The target is a GIY-YIG domain-containing protein from Candidatus Yanofskybacteria, possibly just one domain of it.

Target sequence: MYFVYIIQYSETKQIYIGSTNNLRHRLIEHNSHNTKSTHRTSGEWSLRYAEIYIDKQNALDREYKLKYHGSAKQKLLKRIEKSLL

Starting antibody Fv, numbered sequentially along each chain: VH: QVQLVQSGGEVKKPGASVKVSCKASGYTLLDVHISWVRQAPGQGLEWMGWIELHNKVRKYAQKVQGRVSMTIDTHTSTANMELRSLRSDDTAVYYCAKLEIVMGLYGWYIKEYVWGQGTTVTVSS VL: DVVMTQSPLSLPVTLGQPASISCRSSQSLDYSGSYSGLSWFQQRPGQSPRRLIYKASTRDSGVPDRFSGSGSGTDFTLKISRVEAEDVGVYYCMQDYDVPFTFGGGTKVEIK

Predicted starting complex, target first:
């Protein structure tokens, strides 16, 4: 299974969109980079949304669309606005 | 300052292929896309597609889908666009452009947009 | 694909006078709470295009302050406050909001 996900940083509210076959591991990785930096941060990435695809290419195509199609991103963010910080 | 230098002009017959090269004279190691845009004589600009430097992901405009291939050789800092099965309406100046993308909080934008000098491709019988 | 419509197609201007070019998109180009994915390019006769404005209203590096962009949603404007001889050329809007990127048809600026 492949996940297309949205995470959000608690301090800045910055959004990141990605894809993975292991969502738990990927979230740990995102937060590990914050703690290894010499620039200290007080925030944490949290999962806000995910879509599941059986086919890897379907997930990659969806991730690309959300990354490079502002209309698709804005529609999704509006639909899930109560799930965002 | 980054410069883009394109290959020289070409004359081709219908049915042939053309490869236009685009060489960066600086580093393009960031989140960079190489975009290809063409302009038929006396006409406006038409986006043909792009290729992302890091992961080689490509997107082509529907009009040229199936006839175009875009590649990047990072060793030589050279992007190539090949257009196959040429027709007379493919006669145009072909531009490459280097796009530096920045991902913002709610969207993305192109921070830097640098054009090559253009390559004239003439398709005639 | 997002359709970009420019007007006018031809714009004869007197040196030192203002010029205004309009661009309309078939859908909103706005990122909520932020900027719009709309750029303006200048192509002087015989030259490659160069970008003047991005994010609808941000001047690119080295672009004179007589060039300004404005607008949001589907309606955008490029203004030249005082036209100079070197401003002759064709001006294009481009949306960089949805791939594939699409250009307006162009506006030819000429000195009358």
């Amino acid at each position: 299974m492949y996940f297309v996900y949205i995470i959000q940083y608690s301090e800045t509210k910055q959004i990141y969109i990605g894809s993975t076959n292991n969502l738990r591991h990927r979230l740990i990785e995102h937060n590990s980079h914050n703690t290894k930096s010499t620039h200290r941060t007080s925030g944490e990435w949290s999962l806000r949304y995910a879509e599941i695809y059986i086919d890897k290419q379907n997930a990659l195509d969806r991730e690309y669309k959300l990354k490079y199609h502002g209309s698709a991103k804005q529609k999704l963010l509006k639909r899930i606005e109560k799930s965002l910080l | 300052q980054v410069q883009l230098v394109q290959s020289g002009g070409e004359v081709k017959k219908p049915g042939a292929s053309v490869k236009v090269s685009c060489k960066a004279s600086g580093y393009t190691l960031l989140d960079v896309h190489i975009s290809w845009v063409r302009q038929a004589p006396g006409q406006g600009l038409e986006w043909m597609g792009w290729i992302e430097l890091h992961n080689k992901v490509r997107k082509y405009a529907q009009k040229v889908q199936g006839r175009v291939s875009m590649t990047i050789d990072t060793h030589t800092s050279t992007a190539n666009m090949e257009l196959r099965s040429l027709r007379s309406d493919d006669t145009a100046v072909y531009y490459c452009a280097k796009l530096e993308i920045v991902m913002g909080l709610y969207g993305w934008y192109i921070k830097e947009y640098v054009w090559g000098q253009g390559t004239t491709v003439t398709v005639s019988s | 694909d997002v359709v970009m419509t420019q007007s006018p197609l031809s714009l004869p201007v007197t040196l030192g006078q203002p010029a205004s070019i309009s661009c309309r998109s078939s859908q909103s180009l706005d990122y909520s709470g932020s900027y719009s994915g709309l750029s303006w390019f200048q192509q002087r006769p015989g030259q490659s295009p160069r970008r003047l404005i991005y994010k609808a209203s941000t001047r690119d590096s080295g672009v004179p302050d007589r060039f300004s962009g404005s607008g949001s949603g589907t309606d955008f404007t490029l203004k030249i406050s005082r036209v100079e001889a070197e401003d002759v050329g064709v001006y294009y809007c481009m949306q960089d909001y949805d791939v594939p990127f699409t250009f307006g048809g162009g506006t030819k600026v000429e000195i009358k």

Every structure and outcome here reflects a prediction model's view of the interface, and none is a lab measurement.

Step 1 changes light-chain D to I at position 30 and D to F at position 98. Our calculations indicate that the pair disfavors complex formation, and the variant cannot be placed reliably. In the starting design, D30 only grazes target Q74, while D98 rests against target H69 and hydrogen bonds to S71 and the backbone of G70 and S71. Phenylalanine cannot replace those bonds, though the two changes are not separated here.

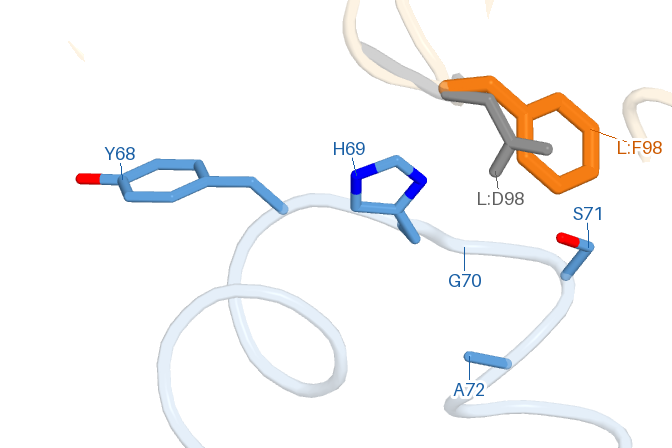
Light-chain D to F at position 98 on the earlier pose near target H69, G70 and S71, with the old side chain gray, the new one orange and the target blue. Each close-up shows one of several predicted models, with close polar atoms joined by dashes; only those that persist from model to model count as bonds in the text.

Step 2 changes heavy-chain E to S at position 52, in CDR-H2. The variant is predicted to bind about as strongly as the incumbent, still the starting design. The glutamate only brushes target Y68 and the serine makes no lasting contact, so little seems at stake in this pose.

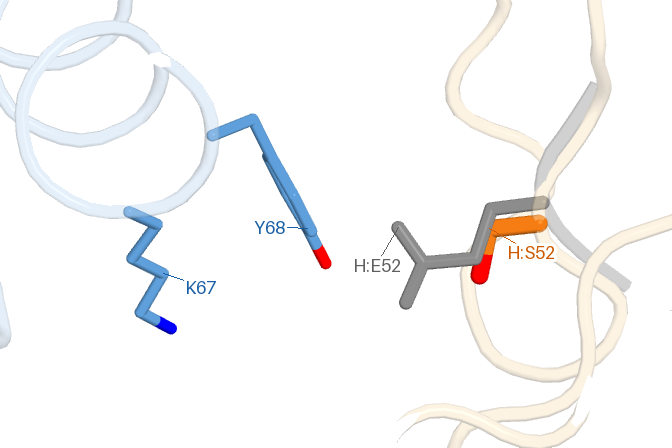
Heavy-chain E to S at position 52, with target K67 and Y68.

In step 3, light-chain Y goes to I at position 31, and the predicted strength of binding shrinks. The CDR-L1 tyrosine lies against target G70 and Q74, whereas isoleucine yields no dependable pose. Glycine leaves the helix backbone exposed, which a flat ring probably covers better than a branched side chain.

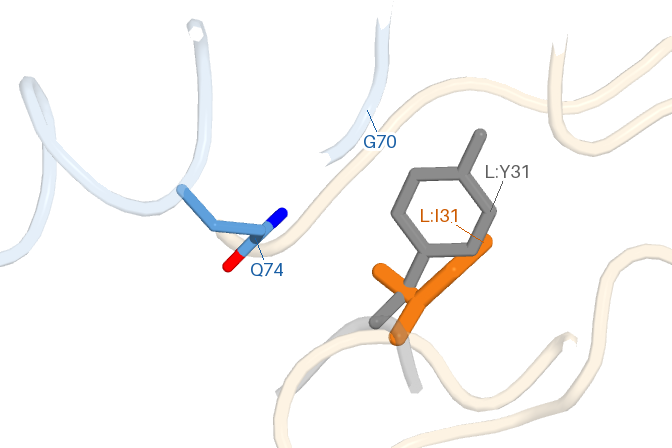
Light-chain Y to I at position 31, with target G70 and Q74.

Step 4 changes light-chain D to M at position 98. The calculations indicate that this disfavors the complex, leaving its geometry uncertain. With D30 intact, this isolates the CDR-L3 aspartate. Its bonds to target G70 and S71 suggest that it caps the start of a helix, a job that suits a carboxylate but neither methionine nor phenylalanine.

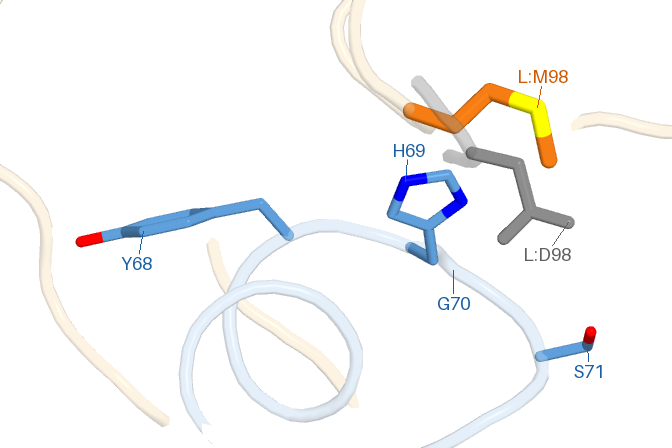
Light-chain D to M at position 98, with target H69, G70 and S71.

Step 5 changes light-chain Y to L at position 97. This variant is expected to bind less strongly than the incumbent and has no trustworthy pose. The tyrosine covers target G70 and S71, and hydrogen bonds to the G70 backbone through both its side chain and its main chain. Leucine lacks the ring and the hydroxyl, so either loss could matter.

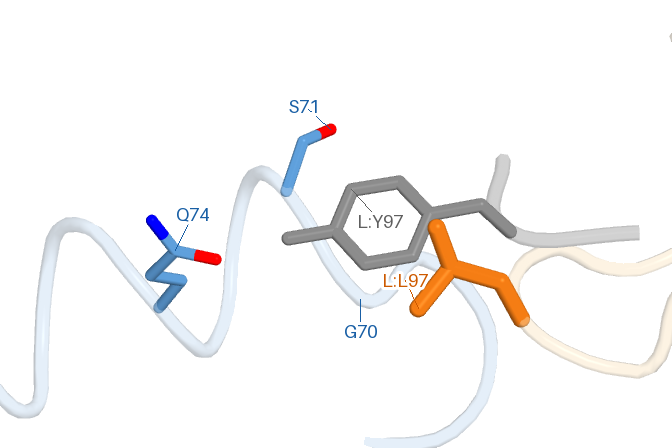
Light-chain Y to L at position 97, with target G70, S71 and Q74.

In step 6, heavy-chain L goes to N at position 105, and the predicted strength of binding grows. The CDR-H3 leucine leans on target loop residues K13 and Q14. Asparagine instead hydrogen bonds to the backbone of target I15, which may anchor it more precisely beside that strand. This variant becomes the incumbent.

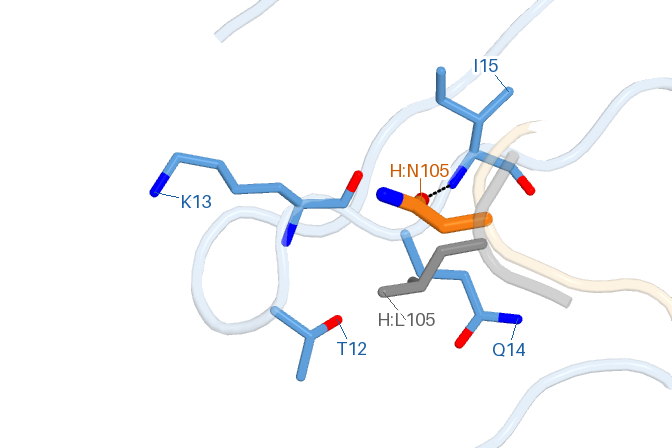
Heavy-chain L to N at position 105, with target K13, Q14 and I15.

Step 7 changes heavy-chain G to D at position 104. The calculations indicate that this strongly favors complex formation, and it is carried forward. The glycine skims target K73, and the aspartate only skims I15 and L77, but the pose shifts. Heavy-chain V102 now meets target Q14, and heavy-chain M103 settles against I15 and pairs with its backbone. Meanwhile, heavy-chain H33 comes off target Y68, heavy-chain W50 loses its bond to Y64, and heavy-chain V57 leaves Y64. Replacing a flexible glycine plausibly helps shape CDR-H3 to fit the target strand.

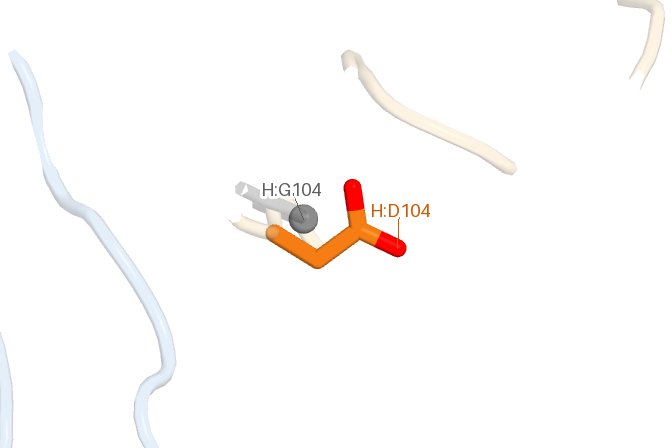
Heavy-chain G to D at position 104, with the old binder laid onto the new pose and no target residue close enough to draw.

Step 8 changes heavy-chain N to R at position 55, giving a variant predicted to bind less strongly than the incumbent. The asparagine hardly reaches target K67. Arginine forms a salt bridge with target E63 but brings its positive charge close to K67. Heavy-chain V57 regains target Y64, while heavy-chain W108 loses K67. Repulsion and that lost packing may outweigh the gains.

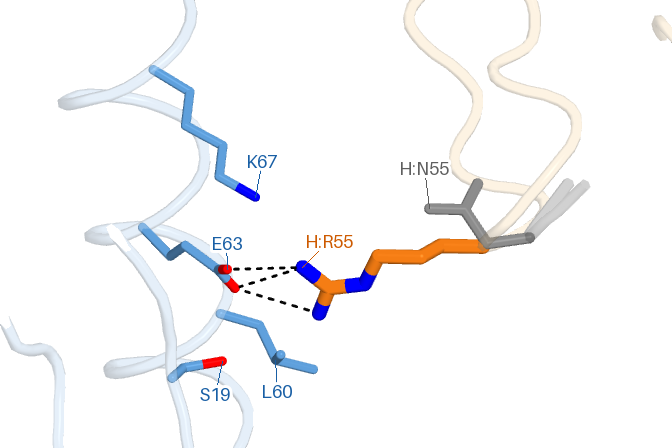
Heavy-chain N to R at position 55, with the old binder laid onto the new pose near target E63 and K67.

In step 9, light-chain Y goes to F at position 97. The predicted strength of binding persists, and the incumbent stays. Phenylalanine keeps the main-chain bond to target G70 and the packing over G70 and S71, but drops the hydroxyl's bonds, which in this pose go to Q74 and the S71 backbone. Taken with the leucine result, this suggests the ring matters more than the hydroxyl.

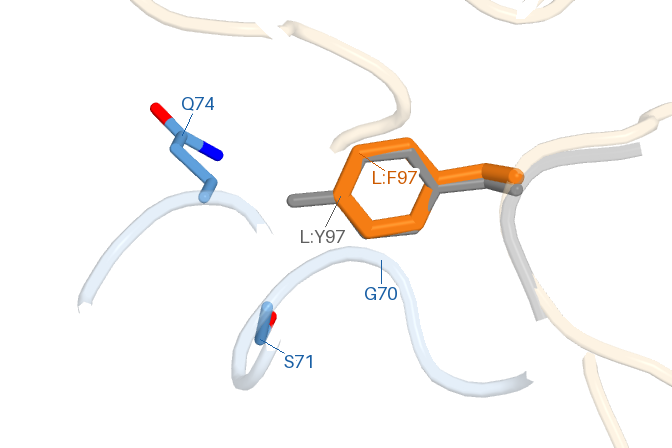
Light-chain Y to F at position 97, with target G70, S71 and Q74.

Step 10 changes heavy-chain N to Y at position 105, which is calculated to disfavor the complex strongly. In the incumbent, the asparagine touches target L84 and hydrogen bonds to Q8 and the L85 backbone. Tyrosine sits against target K13 and I15 instead, and heavy-chain V102 and M103 lose their hold on Q14 and I15. Heavy-chain H33 and W50 bond to target Y68 and Y64, evidently without compensating. The ring may be too bulky for this loop arrangement.

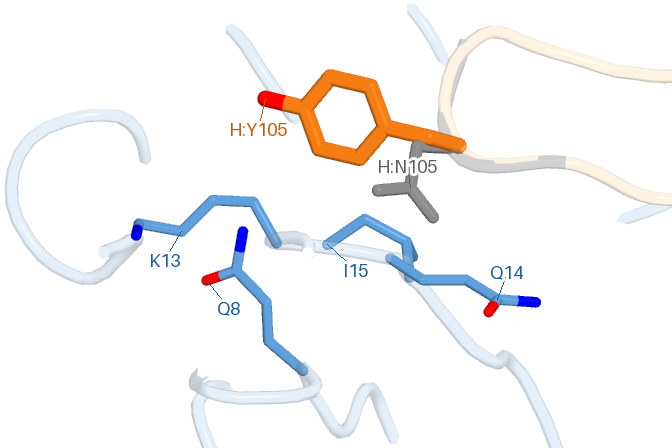
Heavy-chain N to Y at position 105, with the old binder laid onto the new pose near target Q8, K13 and I15.

Step 11 changes heavy-chain G to V at position 107. The variant is expected to bind far less strongly than the incumbent, and no reliable pose emerges. The glycine makes only glancing contact with target K73 and L77. Valine may crowd that helix, or CDR-H3 may need a backbone bend that only glycine adopts easily.

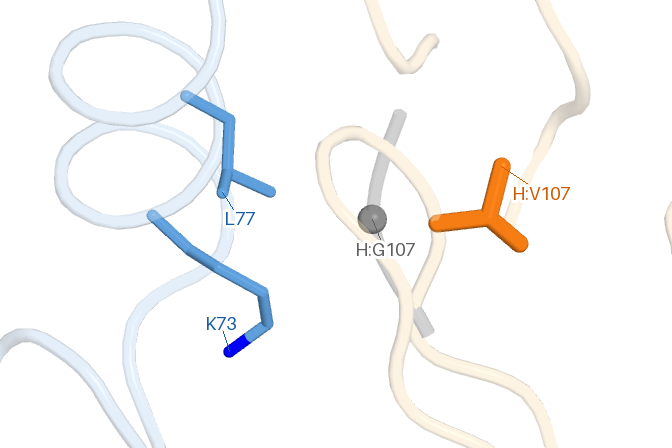
Heavy-chain G to V at position 107, laid onto the earlier pose near target K73 and L77.

In step 12, heavy-chain K goes to F at position 59, and the predicted strength of binding shrinks sharply. Both side chains lie against target Y64. Elsewhere, heavy-chain H33 gains target Y68, heavy-chain M103 gains K67, and heavy-chain W108 swaps its packing against K67 for a bond to that residue's backbone. These contacts do not explain so large a drop.

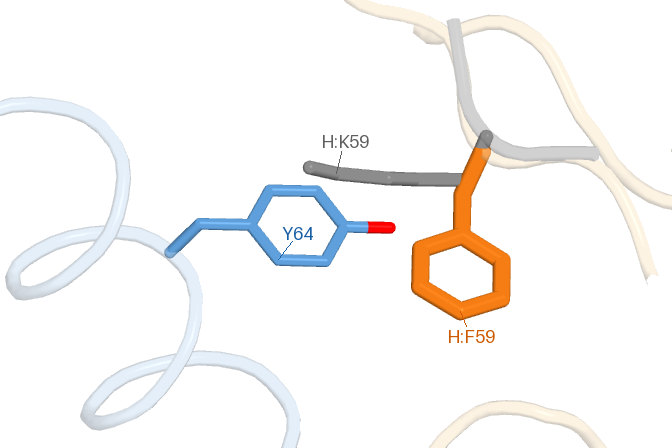
Heavy-chain K to F at position 59, with the old binder laid onto the new pose near target Y64.

Step 13 changes heavy-chain G to E at position 107 and light-chain Y to T at position 97. The calculations indicate that together they strongly disfavor the complex, whose pose is left unresolved. Glutamate adds bulk where glycine passes target K73 and L77, and threonine removes the ring over target G70 and S71. Each echoes an earlier loss, so either could be responsible.

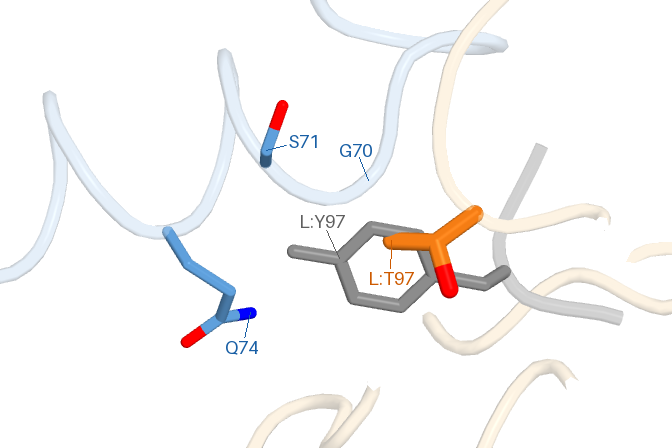
Light-chain Y to T at position 97, with target G70, S71 and Q74.

Step 14 changes heavy-chain Y to D at position 106 and light-chain S to D at position 32. The variant is predicted to bind far less strongly than the incumbent. Light-chain position 32 keeps its main-chain bond to target Q74, while heavy-chain position 106 goes from brushing Q74 and L77 to brushing K73. The pose shifts much as in step 10: heavy-chain H33 and W50 bond to target Y68 and Y64, but heavy-chain V102 and M103 release Q14 and I15. That release is a likely cost, though it cannot be assigned to either change.

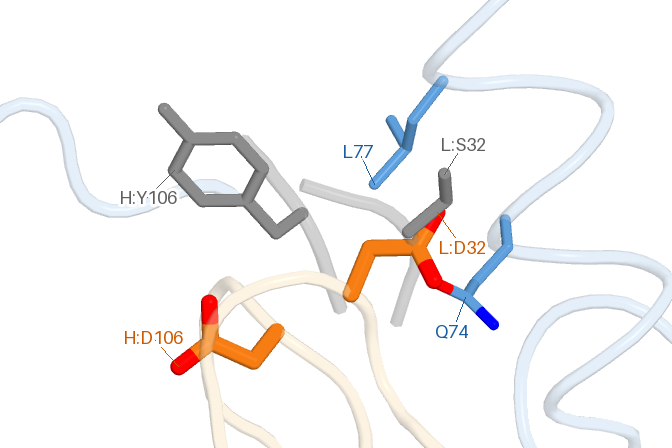
Light-chain S to D at position 32 and heavy-chain Y to D at position 106, with target Q74 and L77.

In step 15, heavy-chain N goes to I at position 105 and W to K at position 108. The predicted strength of binding grows, and both changes enter the incumbent. Isoleucine gives up the asparagine's bonds to target Q8 and L85, but pairs backbones with K13 and nestles against K13 and L84. Lysine keeps the tryptophan's contacts with target Y68 and K73, presumably through its long aliphatic stem, and loses K67. Heavy-chain H33 also bonds to and lies against target Y68, and heavy-chain M103 reaches Y16. Engaging strand and helix together may explain the gain, but neither change can be credited alone.

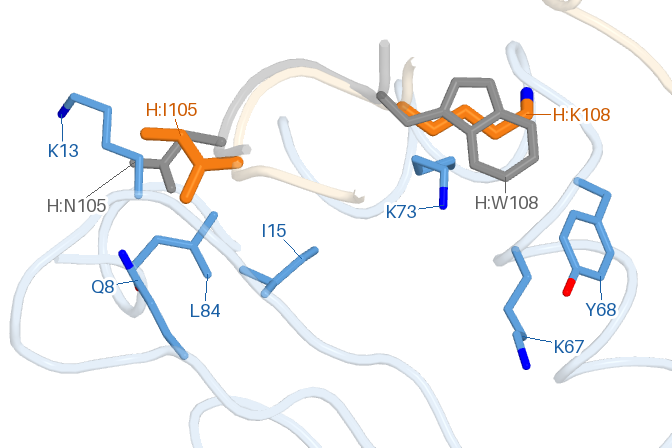
Heavy-chain N to I at position 105 and W to K at position 108, with target Q8, K13, K67, Y68, K73 and L84.

Step 16 changes heavy-chain D to E at position 31, which is calculated to be roughly neutral toward complex formation. The CDR-H1 aspartate only grazes target Y16, and the glutamate keeps the charge without finding a stable partner. The incumbent is unchanged.

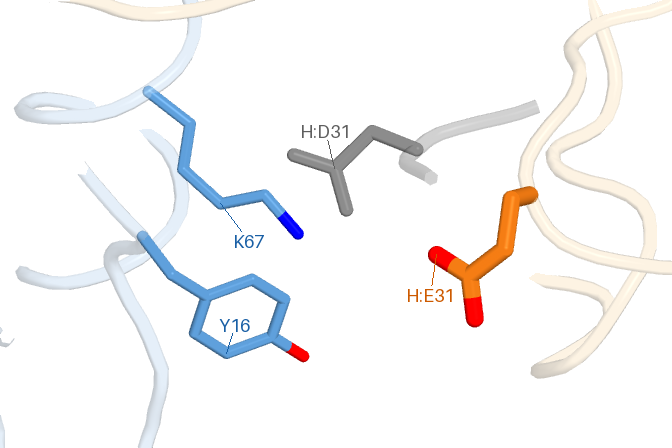
Heavy-chain D to E at position 31, with target Y16 and K67.

Step 17 changes heavy-chain D to E at position 31 and E to A at position 100. The variant is expected to bind far less strongly than the incumbent and cannot be placed with confidence. Since the first change is neutral alone, suspicion falls on losing E100. That glutamate has no consistent target contact, so it may instead support the shape of CDR-H3.

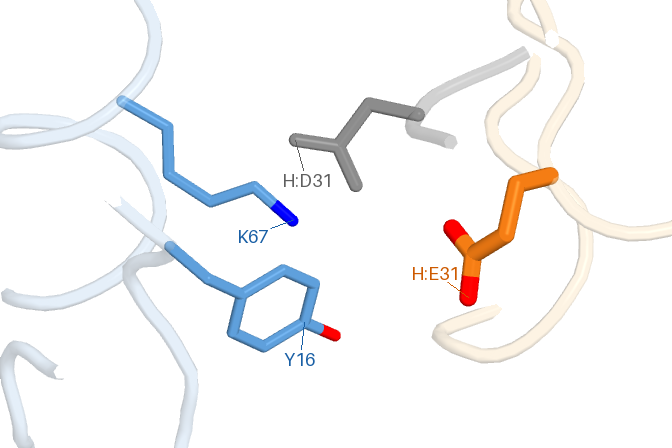
Heavy-chain D to E at position 31, laid onto the earlier pose near target Y16 and K67.

In step 18, heavy-chain N again goes to R at position 55, now on the newer incumbent. The predicted strength of binding persists, and the change is not kept. Here the asparagine has no regular partner, while arginine approaches the like-charged target R26. Heavy-chain E52 also loses a salt bridge with target K67 and a hydrogen bond to Y68. The contacts do not show why this is tolerated better than in step 8.

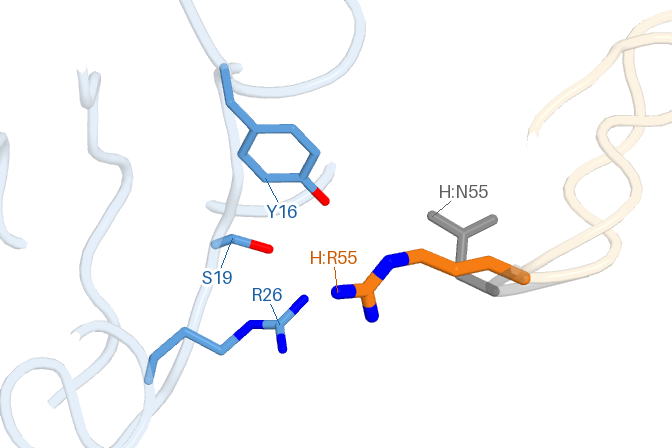
Heavy-chain N to R at position 55, with target Y16, S19 and R26.

The best design overall comes from step 15, with heavy-chain G to D at position 104, L to I at position 105 and W to K at position 108. Its interface is modelled with confidence, and its predicted binding is far better than that of the starting design.

Its sequence: VH: QVQLVQSGGEVKKPGASVKVSCKASGYTLLDVHISWVRQAPGQGLEWMGWIELHNKVRKYAQKVQGRVSMTIDTHTSTANMELRSLRSDDTAVYYCAKLEIVMDIYGKYIKEYVWGQGTTVTVSS VL: DVVMTQSPLSLPVTLGQPASISCRSSQSLDYSGSYSGLSWFQQRPGQSPRRLIYKASTRDSGVPDRFSGSGSGTDFTLKISRVEAEDVGVYYCMQDYDVPFTFGGGTKVEIK

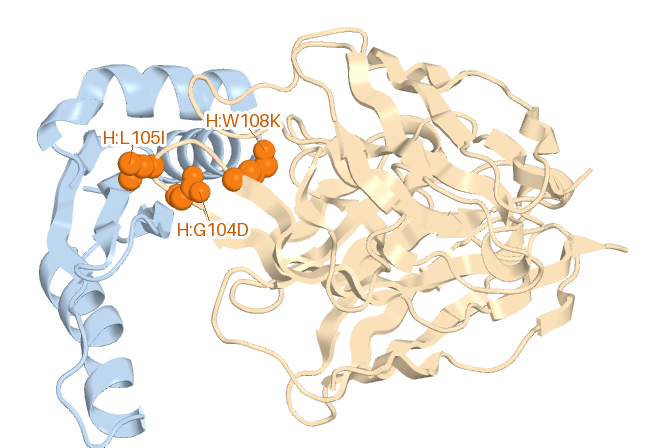
The whole final complex, with the target pale blue, the binder pale orange and the side chains that differ from the start as orange spheres.

For this target, the predictions favor a binder that holds the helical stretch from Y64 to Q74 together with the loop and strand from K13 to I17. On the light chain, they favor aromatic rings at positions 31 and 97 over target G70, and a hydrogen-bonding aspartate at 98. Heavy-chain H33, W50, E52, K59 and K108 surround target Y64, K67 and Y68. In CDR-H3, heavy-chain M103 and I105 pair with the backbone of target I15 and K13. The favored loop has aspartate at 104, a moderately sized side chain at 105, glycine at 107 and probably glutamate at 100.

The predictions argue against hydrophobic replacements at light-chain 98, loss of either light-chain ring, tyrosine at heavy-chain 105, phenylalanine at heavy-chain 59, and combining aspartates at heavy-chain 106 and light-chain 32. Arginine at heavy-chain 55 meets positive charge on the target and brings no predicted benefit. Both variants that pull CDR-H3 off target Q14 and I15 fare far worse in the predictions, even as they gain bonds to Y64 and Y68.